# Substitutions in a nanobody directed at a Pseudomonadota transcriptional regulator

The target was a transcriptional regulator from Pseudomonadota, possibly a single domain of the full protein. Its site combined nonpolar helix and strand residues with a loop offering exposed backbone and a few charged side chains.

Target sequence: MPTETSISFDSPELLWKVLTAKRWELLKVMVGAGPLALREIARRTGRAVKSVHMDVHALLDAGVIERRAAGFILPYDAVHVDFFLKAG

Starting nanobody (VHH) sequence: QVQLVESGGGLVQPGRSLRLSCAASGYPVSIALAAWYRQAPGKQRELVASINFLGRINYADSVKGRFTISRDNGKNTVYLQMNSLKPEDTAVYYCNVPNGKYWGQGTQVTVSS

Here is the predicted structure of the unmutated complex.
Amino acid sequence: MPTETSISFDSPELLWKVLTAKRWELLKVMVGAGPLALREIARRTGRAVKSVHMDVHALLDAGVIERRAAGFILPYDAVHVDFFLKAG
Amino acid sequence: QVQLVESGGGLVQPGRSLRLSCAASGYPVSIALAAWYRQAPGKQRELVASINFLGRINYADSVKGRFTISRDNGKNTVYLQMNSLKPEDTAVYYCNVPNGKYWGQGTQVTVSS
Repeated sequence: MPTETSISFDSPELLWKVLTAKRWELLKVMVGAGPLALREIARRTGRAVKSVHMDVHALLDAGVIERRAAGFILPYDAVHVDFFLKAG
Repeated sequence: QVQLVESGGGLVQPGRSLRLSCAASGYPVSIALAAWYRQAPGKQRELVASINFLGRINYADSVKGRFTISRDNGKNTVYLQMNSLKPEDTAVYYCNVPNGKYWGQGTQVTVSS
């Protein structure tokens, strides 16, 4: 069965603070890939290891990704993000 | 500077309920992996419940169905509702935000006749 999660936020600035465009690209290479070492995430995204390390750390602090013995994992098969911009 | 202050512990009879609060300052709980851990005398600290940025919740098997983690982002506070308390729930309960970095001082929960 695919594993997926949905996010709802009172305010989209909290979403952007954690899930920046570059961090979203990390999640895209990680979804469904199983545990990946830091260097492999850097290779798949074409980014410097130092920059990836900073984003991986931020995603760990948010609990979006998890550490495993073999690397880092996004433990979902899909992520669905949803929010409303409403008056009042 | 990050501070976490737990409250809501106490001495209660088996089958009763308690609600723990963890008031955070210096780090927004809304963007964090927030967790409750507990440590009984002579035992290792164990995860009780966690809630991540996405709203994904995990519970230890021993508390599933009885405990509920939640948060109030406006008050920057994390809660643990503990229902149907058992003597084996007796421990010091610690708040953690984020992901092992900052810890509160703990609040004692004692479940005894």

Residues were numbered sequentially along each chain, without an antibody numbering scheme. All structures and outcomes were computed, and no affinity was measured.

Initially, the binder's F53 and L54 lay against a hydrophobic surface that included target I7, F9, V18 and V64, while its L33, N52 and F53 hydrogen-bonded to the backbone of target D61, G63 and A62, respectively. Each variant was made from, and compared with, the best design so far, termed the incumbent.

## 1. Y27→W and A32→V

In the computational screen, Y27→W with A32→V was predicted to weaken binding. Before and after substitution, these CDR1 residues only grazed target D61 and, for position 32, A62. The added bulk gained nothing, and binder N99 lost contact with target L60. Neither substitution could be blamed individually.

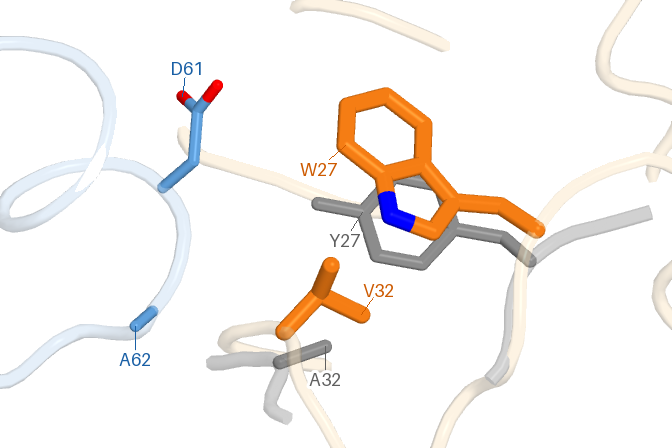
Y27→W and A32→V near target D61 and A62, with old side chains gray, new ones orange and target residues blue. Each close-up shows one of several predicted models, with close polar atoms joined by dashes; the description keeps to bonds found in a majority of the models.

## 2. P98→L

The notable point about P98→L in CDR3 was that it left the predicted interaction about the same. Leucine rested against target D61 as proline had, with no new partner, and the starting design remained the incumbent.

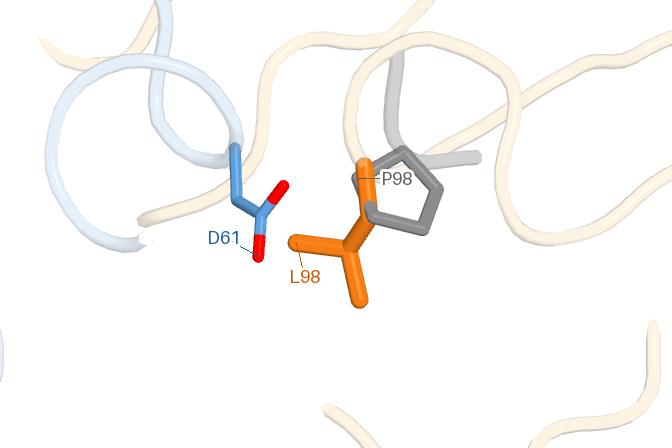
P98→L beside target D61.

## 3. F53→N and L54→I

With F53→N and L54→I in CDR2, binding was expected to be far poorer. No reliable complex was obtained. F53 had touched target F9, L15, V18, L19, A62 and V64, a surface probably ill suited to a small polar amide. However, isoleucine's branching could also have disturbed the packing of position 54 against target T5, I7, V64 and Y76.

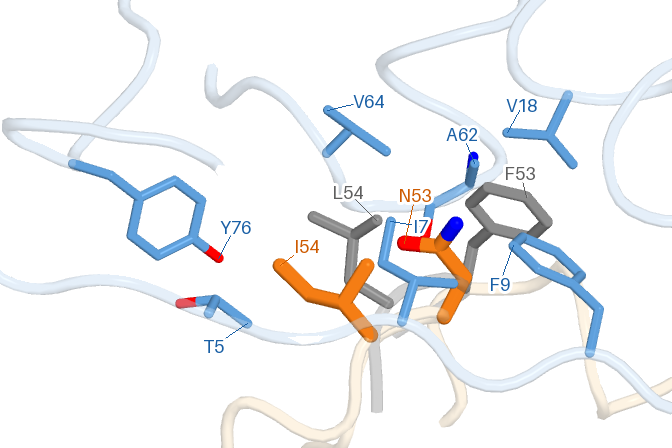
F53→N and L54→I with target T5, I7, F9, V18, V64 and Y76.

## 4. A32→M and N52→H

Two substitutions were made, A32→M and N52→H, and the predicted outcome was a steep decline. The binder could not be placed with confidence. In CDR2, N52 had hydrogen-bonded to target Y76 and the G63 backbone, a geometry histidine might not reproduce, although the longer side chain at position 32 could also have been responsible.

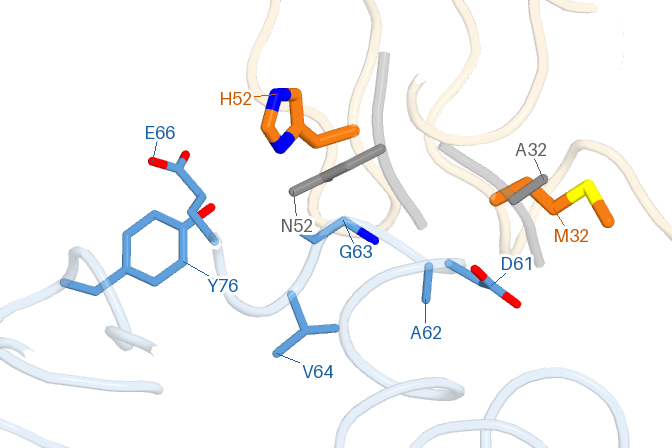
A32→M and N52→H near target D61, A62, G63 and Y76.

## 5. S30→Y

The S30→Y variant performed on par with the incumbent in the predictions. Serine in CDR1 had scarcely reached target L14, whereas tyrosine packed against both L14 and F9. Binder L54 also gained target V79, while binder N99 lost target L60. The additional contacts brought no clear benefit, and the substitution was not retained.

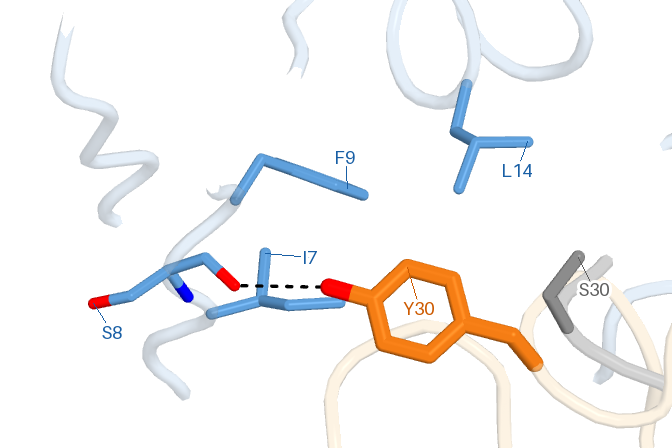
S30→Y with target I7, S8, F9 and L14.

## 6. Y27→G

Y27→G was predicted to weaken binding greatly. No dependable pose emerged, which the tyrosine's marginal contact with target D61 did not explain. The ring may have supported the shape of CDR1, a role that flexible glycine could not fill.

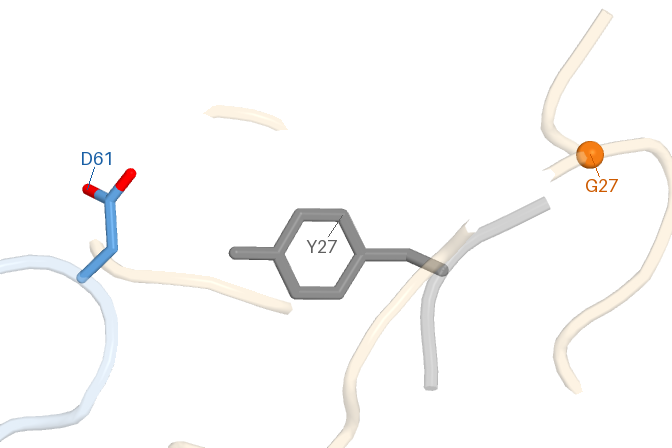
Y27→G near target D61, with the variant overlaid on the earlier design's pose.

## 7. P98→H

P98→H weakened the modelled interaction. Proline's contact with target D61 gave way to an uncertain placement of the binder. Since leucine had been tolerated, the difficulty probably lay in histidine's shape or polarity rather than in the loss of proline.

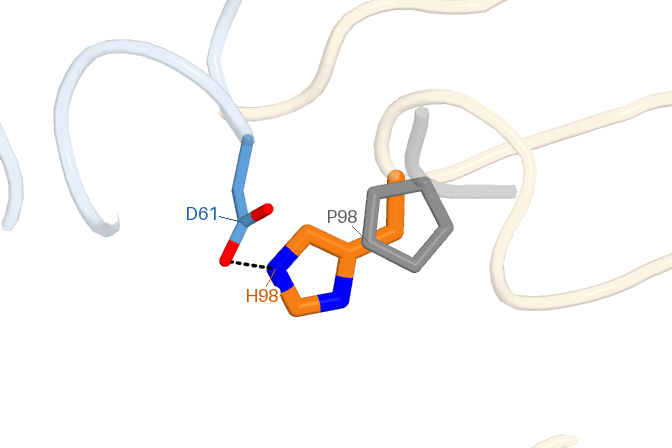
P98→H beside target D61.

## 8. N52→L

When N52→L was introduced, binding was expected to be poorer. The complex was not confidently modelled. Leucine approximates asparagine in size but lacks its amide, so it could not have supplied the side-chain hydrogen bonds to target G63 and Y76.

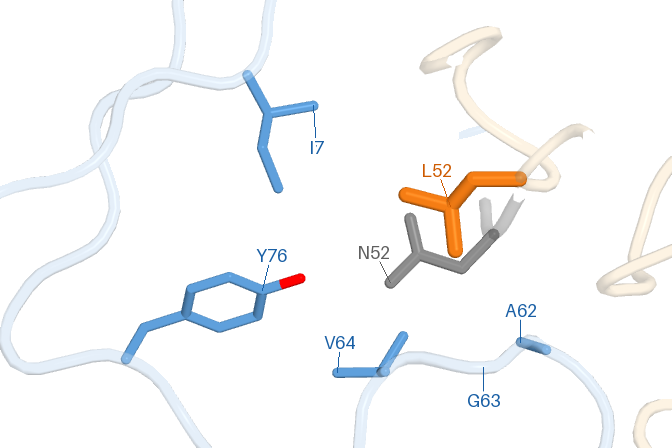
N52→L among target I7, A62, G63, V64 and Y76.

## 9. N52→V

Another substitution was made at this position, N52→V, and the predicted result was a decline. Again there was no trustworthy pose. The shorter valine likewise offered no polar group to target G63 or Y76, suggesting that this position depended on asparagine's precisely placed amide.

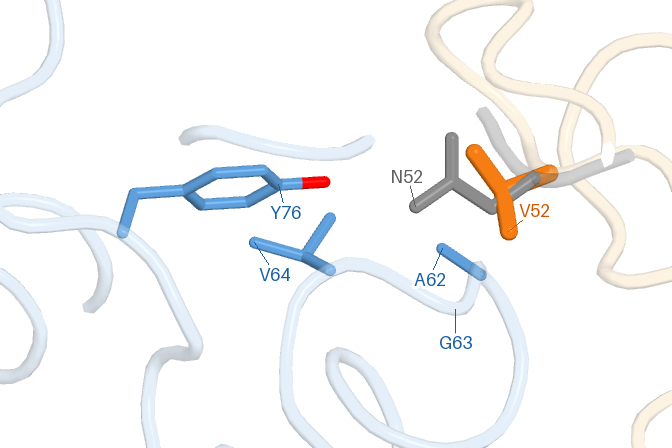
N52→V near target A62, G63, V64 and Y76.

## 10. Y27→D

Against the target, the Y27→D variant was predicted to perform worse than the incumbent. Its placement was uncertain. Aspartate might have been repelled by target D61, but the tryptophan and glycine variants had also fared poorly, so a structural role specific to tyrosine was the more general inference.

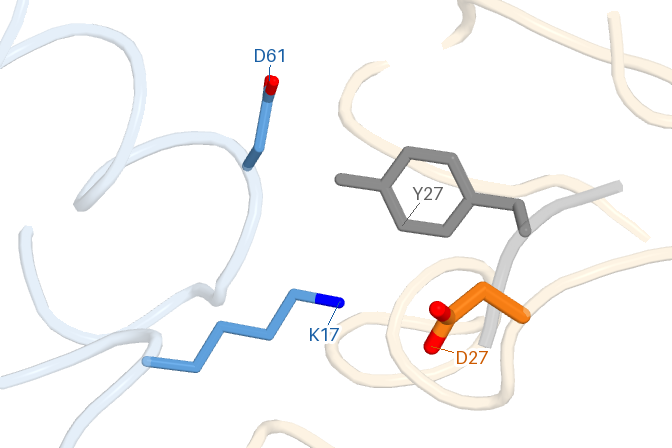
Y27→D near target K17 and D61, with the variant overlaid on the earlier design's pose.

## 11. F53→L

In the screen, F53→L was predicted to leave binding essentially unchanged. Leucine lost target L15 and L19 but kept F9, V18, A62 and V64, along with the backbone hydrogen bond to A62. A sizeable aliphatic side chain apparently sufficed, though the incumbent kept phenylalanine.

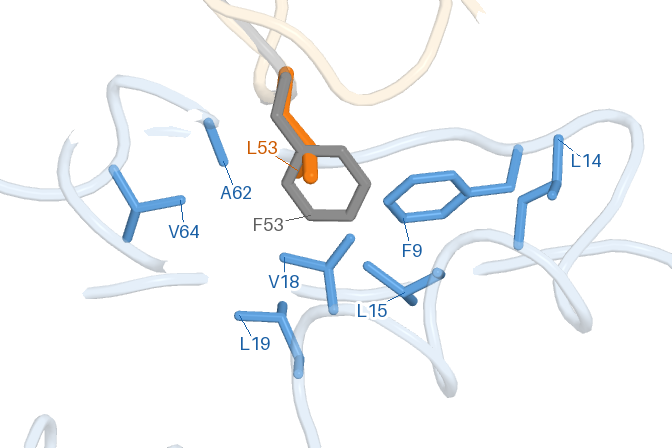
F53→L against target F9, L15, V18, L19, A62 and V64.

## 12. F53→Y and R56→Y

Combining F53→Y with R56→Y greatly weakened the computed interaction. No credible pose was found. The first substitution added a hydroxyl to a ring on the hydrophobic surface, and the second removed a charged CDR2 residue that had rested on target Y76. This variant could not separate their effects.

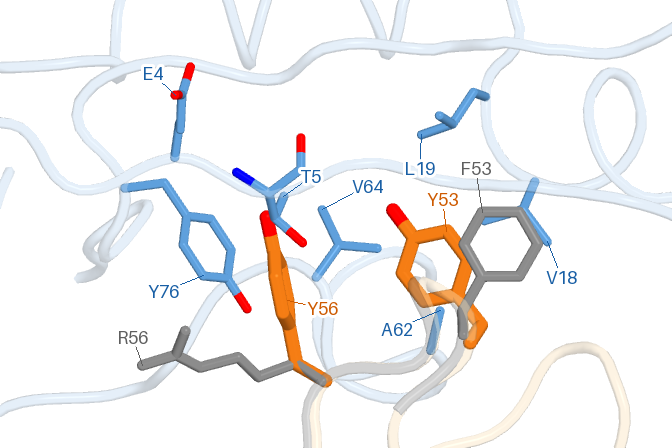
F53→Y and R56→Y with target T5, V18, L19, V64 and Y76, the variant overlaid on the earlier design's pose.

## 13. L54→W

With L54→W, binding was expected to be better. Tryptophan kept leucine's contacts with target T5, I7, V64 and Y76, reached L74, V79 and V81, and hydrogen-bonded to the V64 backbone. The indole probably filled this nonpolar region more completely, outweighing the loss of binder N52's hydrogen bond to target Y76 and binder F53's contact with target L15. This variant became the incumbent.

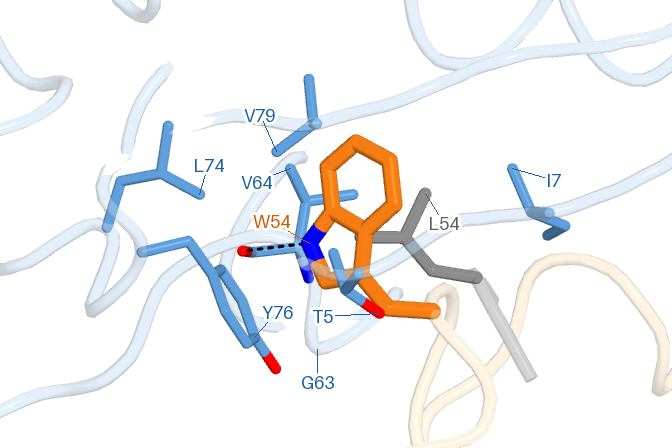
L54→W among target T5, I7, V64, L74, Y76 and V79.

## 14. F53→V

The substitution F53→V was made, and predicted binding declined. Valine retained only the packing and backbone bond to target A62, losing I7, F9, V18, L19 and V64. The binder's P28–target L14 contact also disappeared, as did hydrogen bonds from binder L33 and W54 to target A62 and V64. Unlike leucine, valine seemed too short to span the surface.

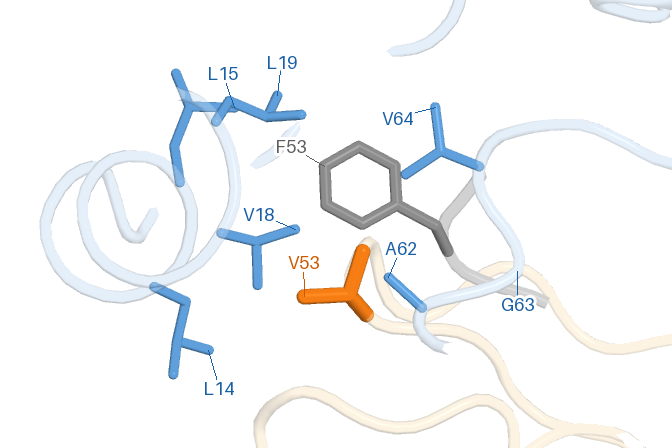
F53→V facing target V18, L19, A62 and V64.

## 15. P98→L

Now made alongside W54, the P98→L variant was predicted to outperform the incumbent. Position 98 still touched only target D61, but binder I31 gained target K17, and binder F53 gained packing and a backbone hydrogen bond with target G63. The benefit of this previously neutral substitution may therefore have come from a small reseating of the binder. L98 was carried forward.

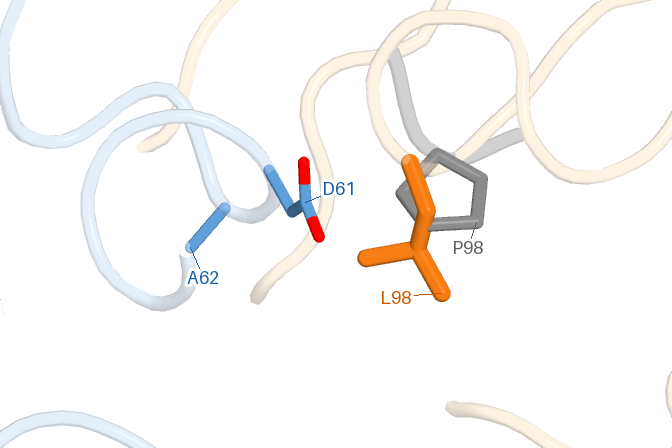
P98→L beside target D61 and A62.

## 16. S30→K and F53→Y

S30→K with F53→Y was predicted to strengthen binding. Where serine had barely reached the target, lysine lay along target I7 and F9 and hydrogen-bonded to the S8 backbone, a plausible use of its long chain and polar tip. Tyrosine kept most of phenylalanine's packing and gained target A62, but lost F9 and the backbone bond to G63. Binder W54 gained target S6, while binder I31 lost target L14. Both substitutions were retained, and their contributions could not be separated.

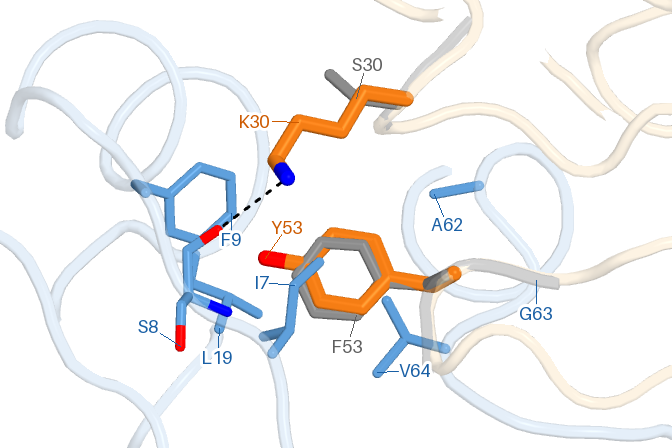
S30→K and F53→Y with target I7, S8, F9, L19, A62 and V64.

## 17. R56→Y

On its own, R56→Y greatly weakened the predicted interaction. In the incumbent, arginine formed a salt bridge with target E66, despite the like charge of nearby target R68. Tyrosine touched only target P2, and binder K30 and Y53 lost target I7 and G63, respectively. Loss of the charge pair was a likely cause. R56→Y may also have accounted for the decline in variant 12, although R56 had different contacts then.

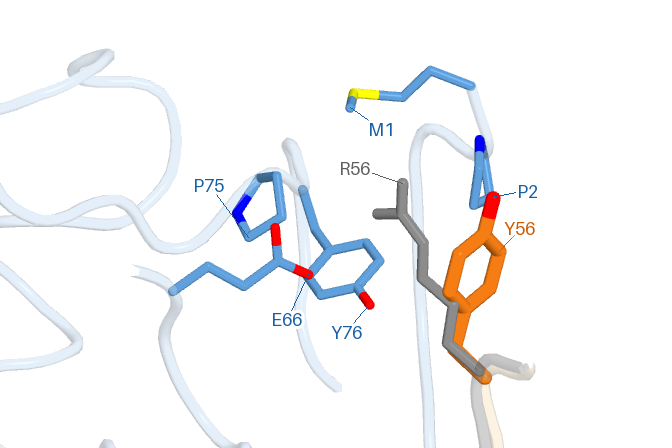
R56→Y with target P2, E66, P75 and Y76.

## The final design and the target's preferences

The best design overall was variant 16, carrying S30→K, F53→Y, L54→W and P98→L. Its interface was modelled confidently, and its predicted binding was far better than that of the starting design.

Final sequence: QVQLVESGGGLVQPGRSLRLSCAASGYPVKIALAAWYRQAPGKQRELVASINYWGRINYADSVKGRFTISRDNGKNTVYLQMNSLKPEDTAVYYCNVLNGKYWGQGTQVTVSS

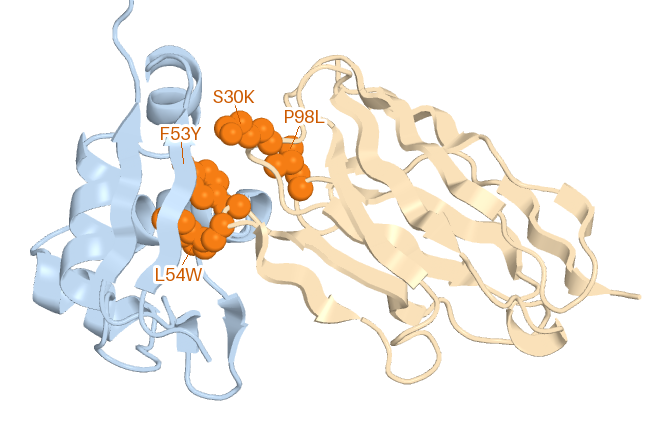
The final complex, with the target pale blue, the binder pale orange and side chains differing from the start as orange spheres.

The predictions favored an interface centered on CDR2. Binder position 53 called for a large, mostly nonpolar side chain over target V18 and V64, whether phenylalanine, leucine or, alongside K30, tyrosine. Tryptophan was preferred at 54, reaching target L74, V79 and V81. These residues were best flanked by asparagine at 52, bonded to the target G63 backbone, and arginine at 56, paired with target E66.

Around this core, the predictions favored keeping binder Y27, which finally rested on target K17, and preserving the backbone bonds from binder L33 to target D61 and A62. Lysine at 30 was favored as part of a pair, and leucine at 98 only once W54 was present. The computed results argued against short side chains at 53, tyrosine at 56, histidine at 98 and every tested replacement of N52 or Y27, while enlarging A32 appeared only in unfavorable combinations.